Engineer: The target is the bacterial small ribosomal subunit protein bS20: MPLHGSAAKRHRQSEKRRLRNKMVKTRVRSSTRRFLEFVDEKAGEEAQNQYREVSSLLDRAVSKGVLHKNTAARKKRRLHKMLVSLR

The starting nanobody, numbered sequentially along its chain, is: QVQLVESGGGSVQAGGSLRLSCVASGDTLIVFRMGWFRQAPGKEREGVAALRTARGRTYYADSVKGRFTVSLDNAKNTVYLQMNSLKPEDTALYYCAASNNVSDNDLDPENYEYWGQGTQVTVSA

Predicted starting complex, target first:
Amino acid sequence: MPLHGSAAKRHRQSEKRRLRNKMVKTRVRSSTRRFLEFVDEKAGEEAQNQYREVSSLLDRAVSKGVLHKNTAARKKRRLHKMLVSLR
Amino acid sequence: QVQLVESGGGSVQAGGSLRLSCVASGDTLIVFRMGWFRQAPGKEREGVAALRTARGRTYYADSVKGRFTVSLDNAKNTVYLQMNSLKPEDTALYYCAASNNVSDNDLDPENYEYWGQGTQVTVSA
Repeated sequence: MPLHGSAAKRHRQSEKRRLRNKMVKTRVRSSTRRFLEFVDEKAGEEAQNQYREVSSLLDRAVSKGVLHKNTAARKKRRLHKMLVSLR
Repeated sequence: QVQLVESGGGSVQAGGSLRLSCVASGDTLIVFRMGWFRQAPGKEREGVAALRTARGRTYYADSVKGRFTVSLDNAKNTVYLQMNSLKPEDTALYYCAASNNVSDNDLDPENYEYWGQGTQVTVSA
């Protein structure tokens, strides 16, 4: 018997959640790196657009329980400071 | 909220090599740049090498070009300074630093907000 009801369901749901959390974190990381690339290039408009995307991804990560709201707020503030210094 | 801890300092004869390490913790993913600075007795702190984290651009003081290499290992949150062909003039306390300041001078210590405690490098003639 390869599967038992509640134990097999918990394993599948735990693995699905682990993969989703990894994908969410990876998307936040790559979007943040892209923002930093625009900052490095002094590309203010592109950096501003990318900041909006990072900010949205951070908010979604909080909704999904992947990040704490205080962690997301701190990251937004730090990225925003960089954006402001380009203007 | 970025903490920096240096290691790898020590004594070496001229012509020798050392590798400094700086382990970063905290919000390291949003650090714009990292750098190595040094201060010899009676001198002001000076920039040695720096790296911008997004694309890995590097910057070196003229006095160390071709001898020193800065690199970053994102998996370990560690920045390295490989120091080859060391000279007695390289004797100093070496500091790791990090910044979210986006001004252009990557080797200016005034542009860095986070600092380690320093590790001593001594090069005998």

Analyst: All the structures and effects here come from computation, and none from experiment.

Engineer: What happens with R52K in the binder's CDR2?

Analyst: This mutant is predicted to bind more weakly than the starting design. R52 forms a salt bridge with the target's D40, whereas with lysine the complex cannot be placed reliably. Lysine keeps the charge, so the site may need arginine's longer reach or its flat guanidinium group, which can meet both oxygens of a carboxylate.

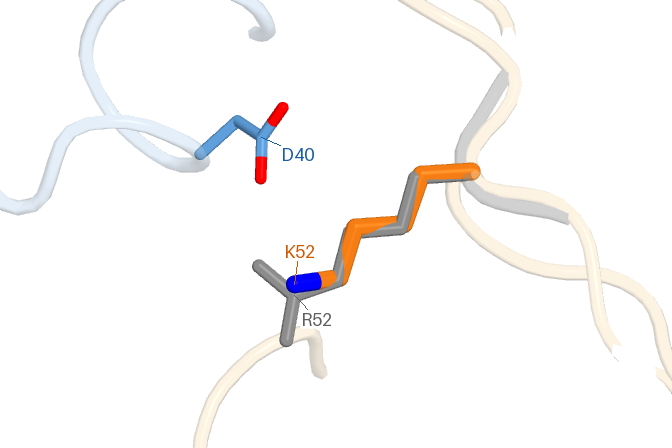
The binder's R52K is overlaid on the earlier pose near the target's D40, with the old side chain gray, the new one orange and target residues blue. In every panel, a dashed line is a polar contact in that particular model; a bond that most other predictions lack is treated as absent in the text.

Engineer: And its neighbor, with T53Y?

Analyst: Weaker binding is predicted here too. The binder's T53 only grazes the target's L36, and the tyrosine mutant has no dependable pose. A large ring may not fit this part of CDR2, though the contacts don't establish that.

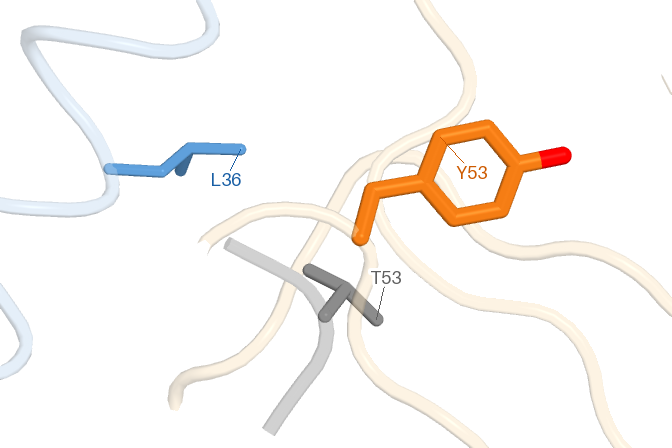
T53Y in the binder is shown beside the target's L36.

Engineer: What about Y114F in CDR3?

Analyst: Predicted binding is essentially unchanged. Both rings just brush the target's R78, so the hydroxyl seems to add little in this setting. The starting design remains the running best.

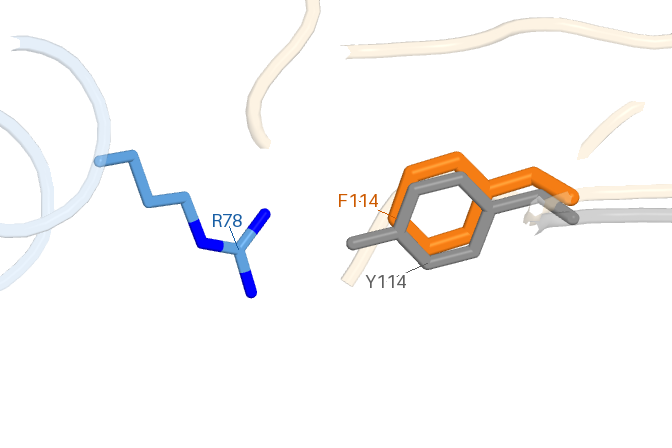
The binder's Y114F is shown with the target's R78.

Engineer: How does I30K/V31F in CDR1 fare?

Analyst: The pair is predicted to bind more weakly. The binder's I30 rests against the target's R78 and L79, while V31 hardly reaches the target's L36. After the replacements, the binding arrangement is uncertain. Lysine could be repelled by that arginine and phenylalanine could crowd the site, but their effects can't be separated.

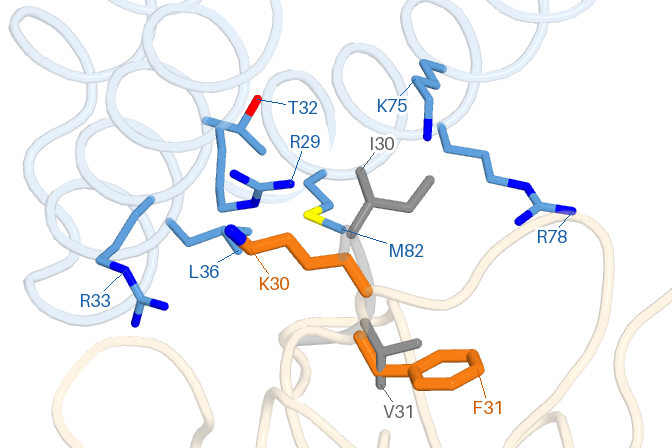
I30K/V31F is overlaid on the earlier pose among the target's R29, T32, R33, L36, K75, R78 and M82.

Engineer: What does I30E do on its own?

Analyst: It is predicted to bind more tightly and becomes the running best. Where isoleucine lay against the target's R78 and L79, glutamate lies along K75 and L79 and forms a salt bridge with K75. It probably suits this basic patch because its methylene groups preserve some packing while its tip supplies an opposite charge. The gain comes even though the binder's A54 loses a backbone hydrogen bond to the target's R33, and the binder's V102 loses contact with the target's S85.

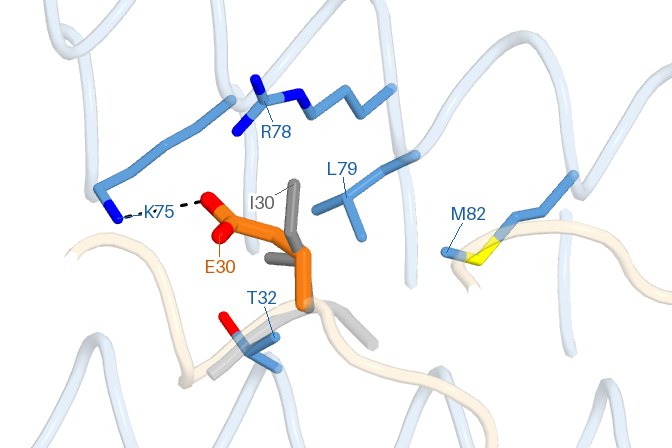
The binder's I30E is shown with the target's T32, K75, R78, L79 and M82.

Engineer: With E30 in place, what comes of F32R/V102L?

Analyst: Binding is predicted to be much weaker. The binder's F32, in CDR1, sits against the target's V39 and D40, and V102, in CDR3, meets the target's V39 and M82. No trustworthy pose emerges for the mutant. Putting a charge beside V39 or lengthening the side chain at 102 could each upset this largely nonpolar cluster.

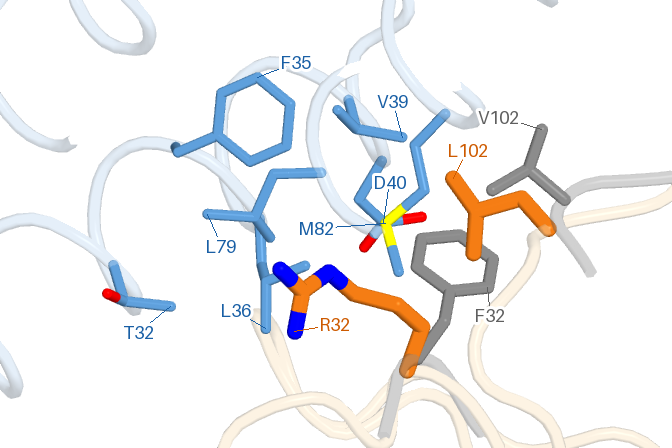
F32R/V102L is overlaid on the earlier pose near the target's T32, F35, L36, V39, D40, L79 and M82.

Engineer: And R55K/Y114W, spanning CDR2 and CDR3?

Analyst: That mutant is also predicted to bind far more weakly. The binder's R55 lies along the target's E37 and forms salt bridges with E37 and E41, while Y114 makes only glancing contact with the target's R78. The mutant's position on the target is unresolved. Lysine may span the glutamates less well than arginine, but the bulkier tryptophan could also be responsible.

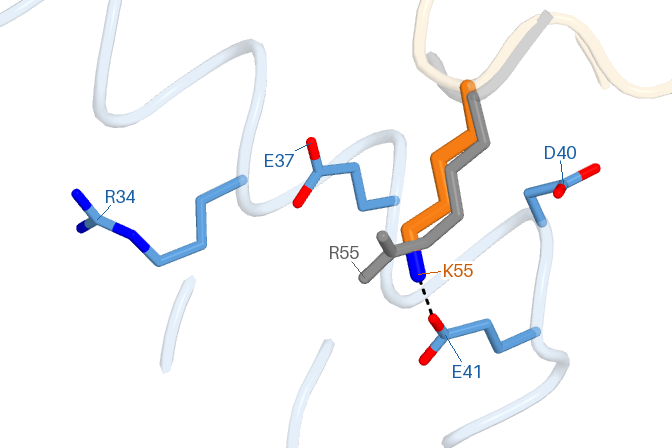
The binder's R55K is shown with the target's R34, E37, D40 and E41.

Engineer: How does L29W/A54K compare with the running best?

Analyst: It is predicted to bind much more weakly. The binder's L29, in CDR1, contacts the target's R29 and T32, and A54, in CDR2, nestles against the target's L36 and E37. Both replacements add bulk where the chains already meet, so crowding is plausible. With no reliable structure for the pair, I can't single out either one.

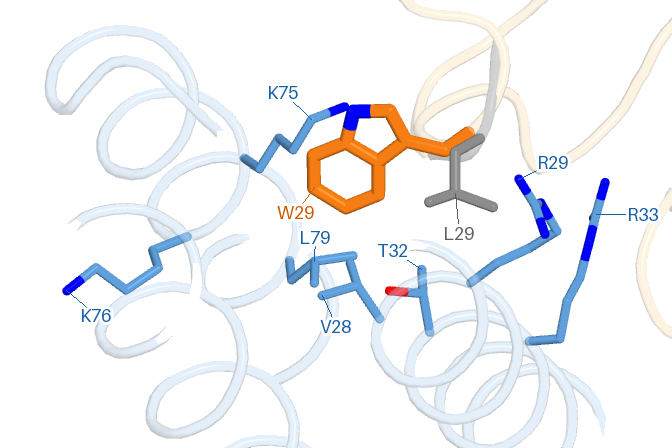
The binder's L29W is overlaid on the earlier pose near the target's V28, R29, T32, R33, K75, K76 and L79.

Engineer: What about L29G/S99G?

Analyst: Tighter binding is predicted, so this is the new running best, with E30 retained. G29 gives up leucine's packing against the target's R29 and T32 and only skims T32 and L36. Position 99, in CDR3, has no persistent target contact as serine or glycine. Elsewhere, the binder's A54 recovers its backbone hydrogen bond to the target's R33, and Y114 gains a hydrogen bond to the target's R78. The glycines may let the loops settle more comfortably, although neither can take the credit alone.

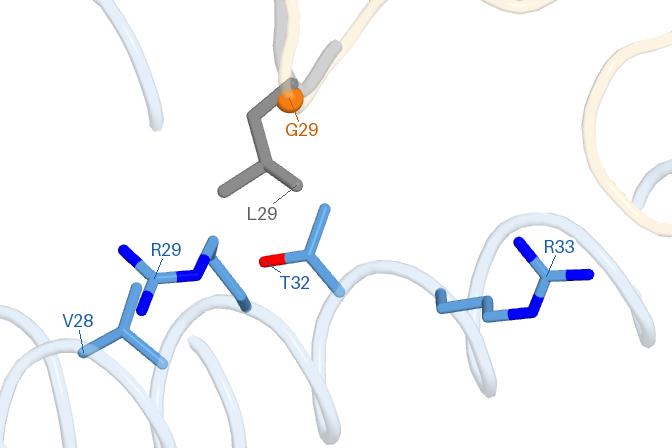
The binder's L29G is shown with the target's V28, R29, T32 and R33.

Engineer: What does N100Y do in CDR3?

Analyst: This mutant is predicted to bind far more tightly and takes over as the running best. Asparagine contacts only the target's M82. Tyrosine keeps that contact, lies against the target's R78 and hydrogen bonds to it, while the binder's Y114 loses its own bond to R78. An aromatic ring can offer a broad surface to both methionine and arginine, and that packing combined with a polar group likely explains the gain.

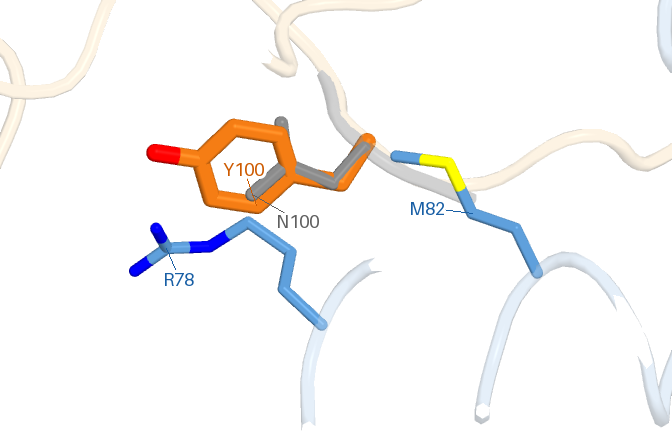
The binder's N100Y is shown with the target's R78 and M82.

Engineer: Building on Y100, how does A54W/V102T do?

Analyst: It is predicted to bind much more weakly. W54 keeps alanine's backbone hydrogen bond to the target's R33 and its packing on L36 and E37, and it also touches and hydrogen bonds to D40. T102 retains valine's contacts with the target's V39 and M82 and adds a hydrogen bond to S85. The binder's E30 does stop packing against the target's R78, which it reaches in the running best, but the contacts hardly explain so large a drop. Extra hydrogen bonds need not make a better interface.

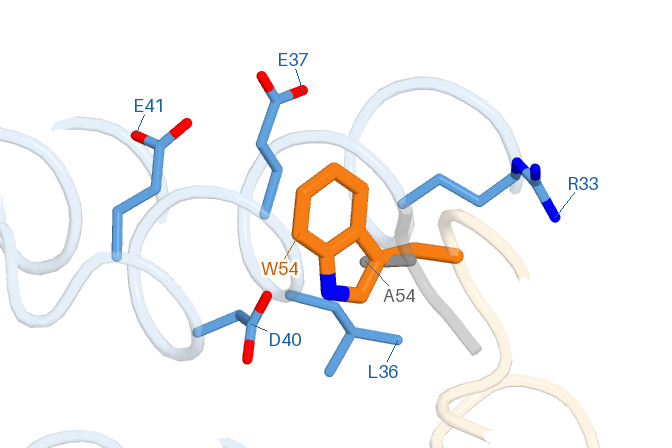
The binder's A54W is shown with the target's R33, L36, E37, D40 and E41.

Engineer: What about F32Q alone?

Analyst: Far weaker binding is predicted. Phenylalanine covers the target's V39 and D40, and with glutamine there is no convincing placement of the binder. This single replacement suggests that the ring's nonpolar surface matters and that a flexible amide can't stand in for it.

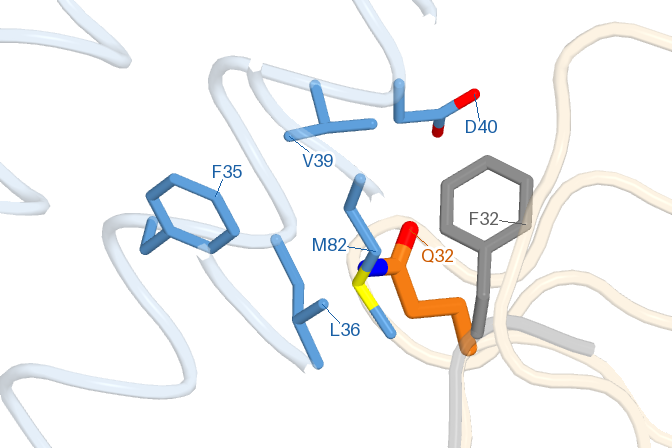
The binder's F32Q is overlaid on the earlier pose near the target's F35, L36, V39, D40 and M82.

Engineer: And E30L/F32Y, both in CDR1?

Analyst: Together they are predicted to bind much more weakly. L30 still packs along the target's K75, R78 and L79, but lacks the salt bridges that E30 now makes with K75 and R78. Y32 contacts the target's V39 and D40 as phenylalanine does. The binder's D27 gains a salt bridge with the target's K75, and V102 regains the target's S85, without making up the deficit. Losing the charge at 30 is a likely cause, given I30E, but the added hydroxyl at 32 may contribute.

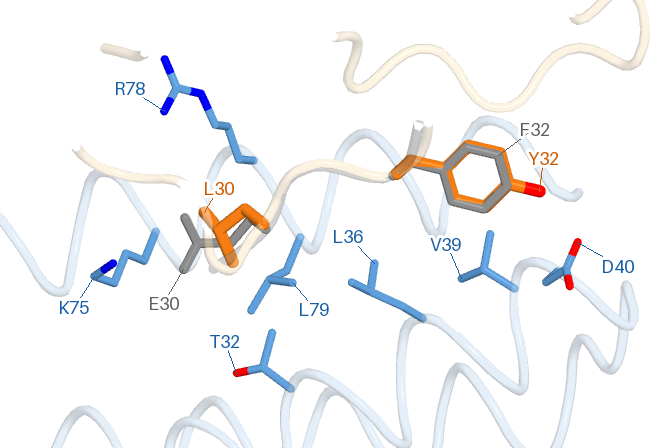
The binder's E30L/F32Y is shown with the target's T32, L36, V39, D40, K75, R78 and L79.

Engineer: What happens with Y100A?

Analyst: The prediction is for far weaker binding. Alanine loses tyrosine's hydrogen bond and packing with the target's R78, and scarcely reaches M82. A methyl group appears too short to serve either partner.

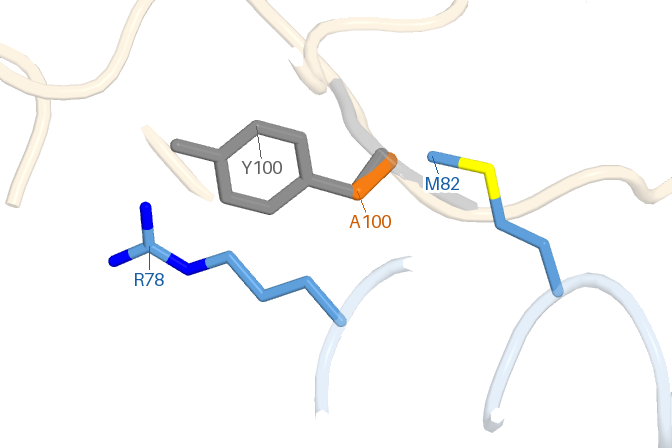
Y100A in the binder is shown beside the target's R78 and M82.

Engineer: And Y100G?

Analyst: It too is predicted to bind much more weakly. Glycine keeps no lasting contact with the target, giving up both R78 and M82. The binder's F32 picks up contact with M82, but neither that nor any added loop flexibility seems to replace the tyrosine.

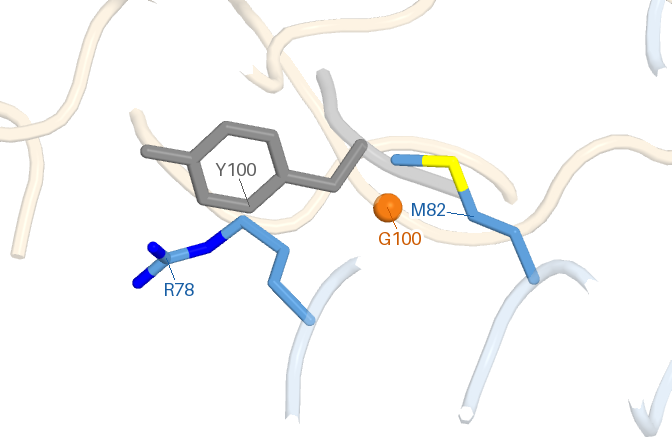
The target's R78 and M82 are drawn around the binder's Y100G.

Engineer: Back in CDR2, what does A54D do?

Analyst: This mutant is predicted to bind far more weakly. The binder's A54 sits against the target's L36 and E37, with its backbone bonded to R33, while the aspartate version yields no clear pose. A carboxylate near the target's E37 and D40 would probably be repelled. The lysine and tryptophan mutants also fare poorly, which fits a preference for a small residue, although each carries a second replacement.

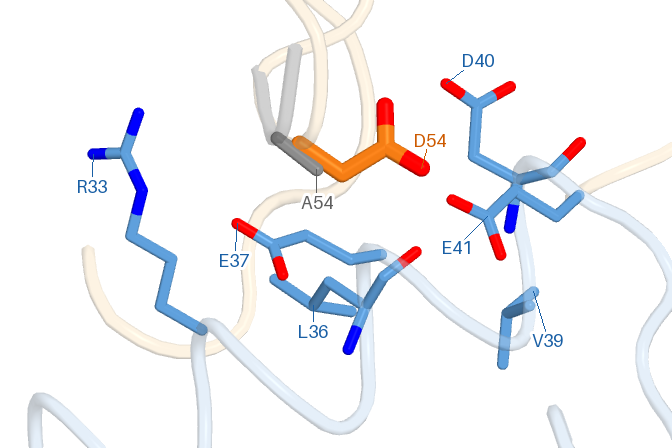
The binder's A54D is overlaid on the earlier pose among the target's R33, L36, E37, V39, D40 and E41.

Engineer: How about D27S/Y100N?

Analyst: Much weaker binding is predicted for the pair. The binder's D27, in CDR1, forms salt bridges with the target's R74 and R78, whereas serine only brushes R78. N100 keeps the target's M82 but loses tyrosine's hold on R78. Undoing N100Y could account for much of the drop, so the cost of D27S itself is unknown.

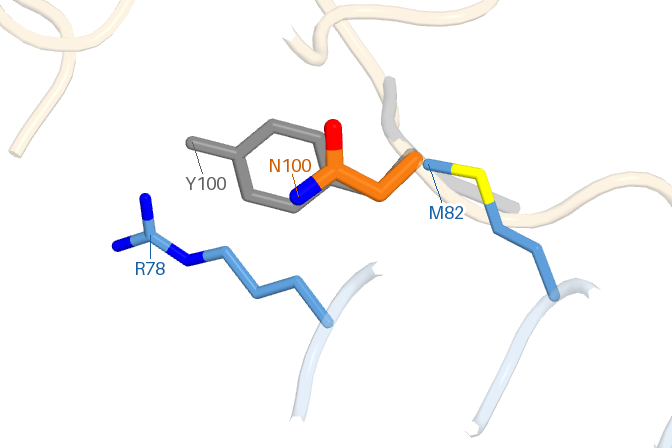
The binder's Y100N is shown with the target's R78 and M82.

Engineer: What comes of Y100Q?

Analyst: It is predicted to bind far more weakly than the running best. Glutamine preserves the hydrogen bond and packing with the target's R78 but loses M82. The binder's R55 also loses its salt bridge with the target's E37. Engaging R78 alone is apparently not enough.

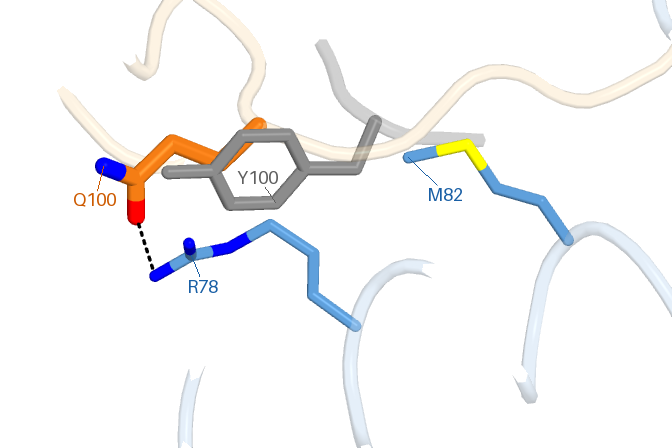
Y100Q in the binder is drawn alongside the target's R78 and M82.

Engineer: And Y100D?

Analyst: Again the mutant is predicted to bind much more weakly. Aspartate forms a salt bridge with the target's R78 and touches M82, but lacks tyrosine's packing against R78. Meanwhile, the binder's D27 trades its salt bridge with R78 for a backbone hydrogen bond, and E30 stops packing on R78. The new acid may compete for an arginine that already has partners, while supplying none of the ring's surface.

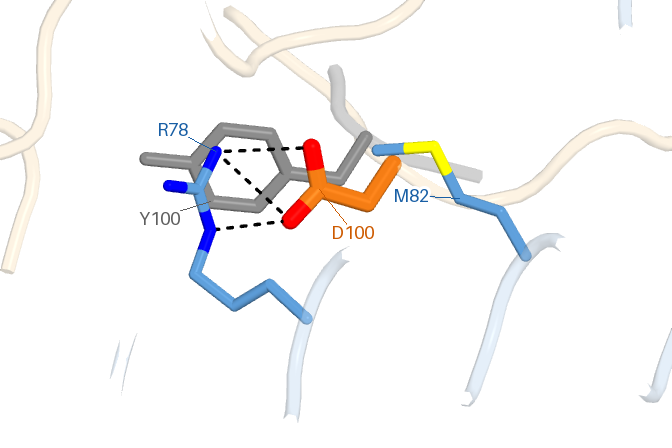
The binder's Y100D is shown next to the target's R78 and M82.

Engineer: Which design is best overall?

Analyst: It is L29G/I30E/S99G/N100Y, which has a confidently modelled interface and is predicted to bind far more tightly than the starting design. Its sequence is: QVQLVESGGGSVQAGGSLRLSCVASGDTGEVFRMGWFRQAPGKEREGVAALRTARGRTYYADSVKGRFTVSLDNAKNTVYLQMNSLKPEDTALYYCAAGYNVSDNDLDPENYEYWGQGTQVTVSA

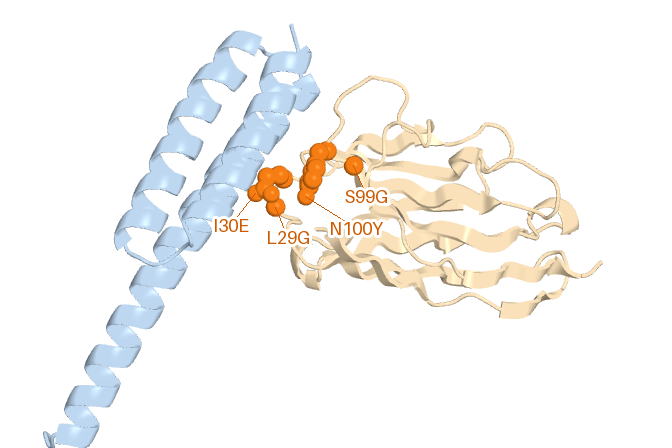
The whole final complex is shown with the target pale blue, the binder pale orange and the side chains that differ from the start as orange spheres.

Engineer: So what does this target want from a binder?

Analyst: The predictions favor matching charges on either side of a nonpolar patch, across a mostly helical site. The target's basic R74, K75 and R78 take the binder's acidic D27 and E30, with the clearer evidence for E30. The target's acidic E37, D40 and E41 take the binder's R52, R55 and R57, and arginine is preferred over lysine at 52. The binder's D104 pairs with the target's K42, although neither D104 nor R57 is varied here.

For packing, the predictions favor binder residues F32 and V102 around the target's V39, a small A54 against the target's L36 and E37, and especially Y100 across the target's R78 and M82. Glycines at the binder's 29 and 99 are favored as a pair.

They argue against tyrosine at 53, an acid at 54, a flexible polar residue at 32, and small or nonaromatic polar residues at 100. Bulk at 54 and loss of the acid at 30 also look risky, on the evidence of paired replacements. A new hydrogen bond or salt bridge seems a poor trade when it costs existing packing.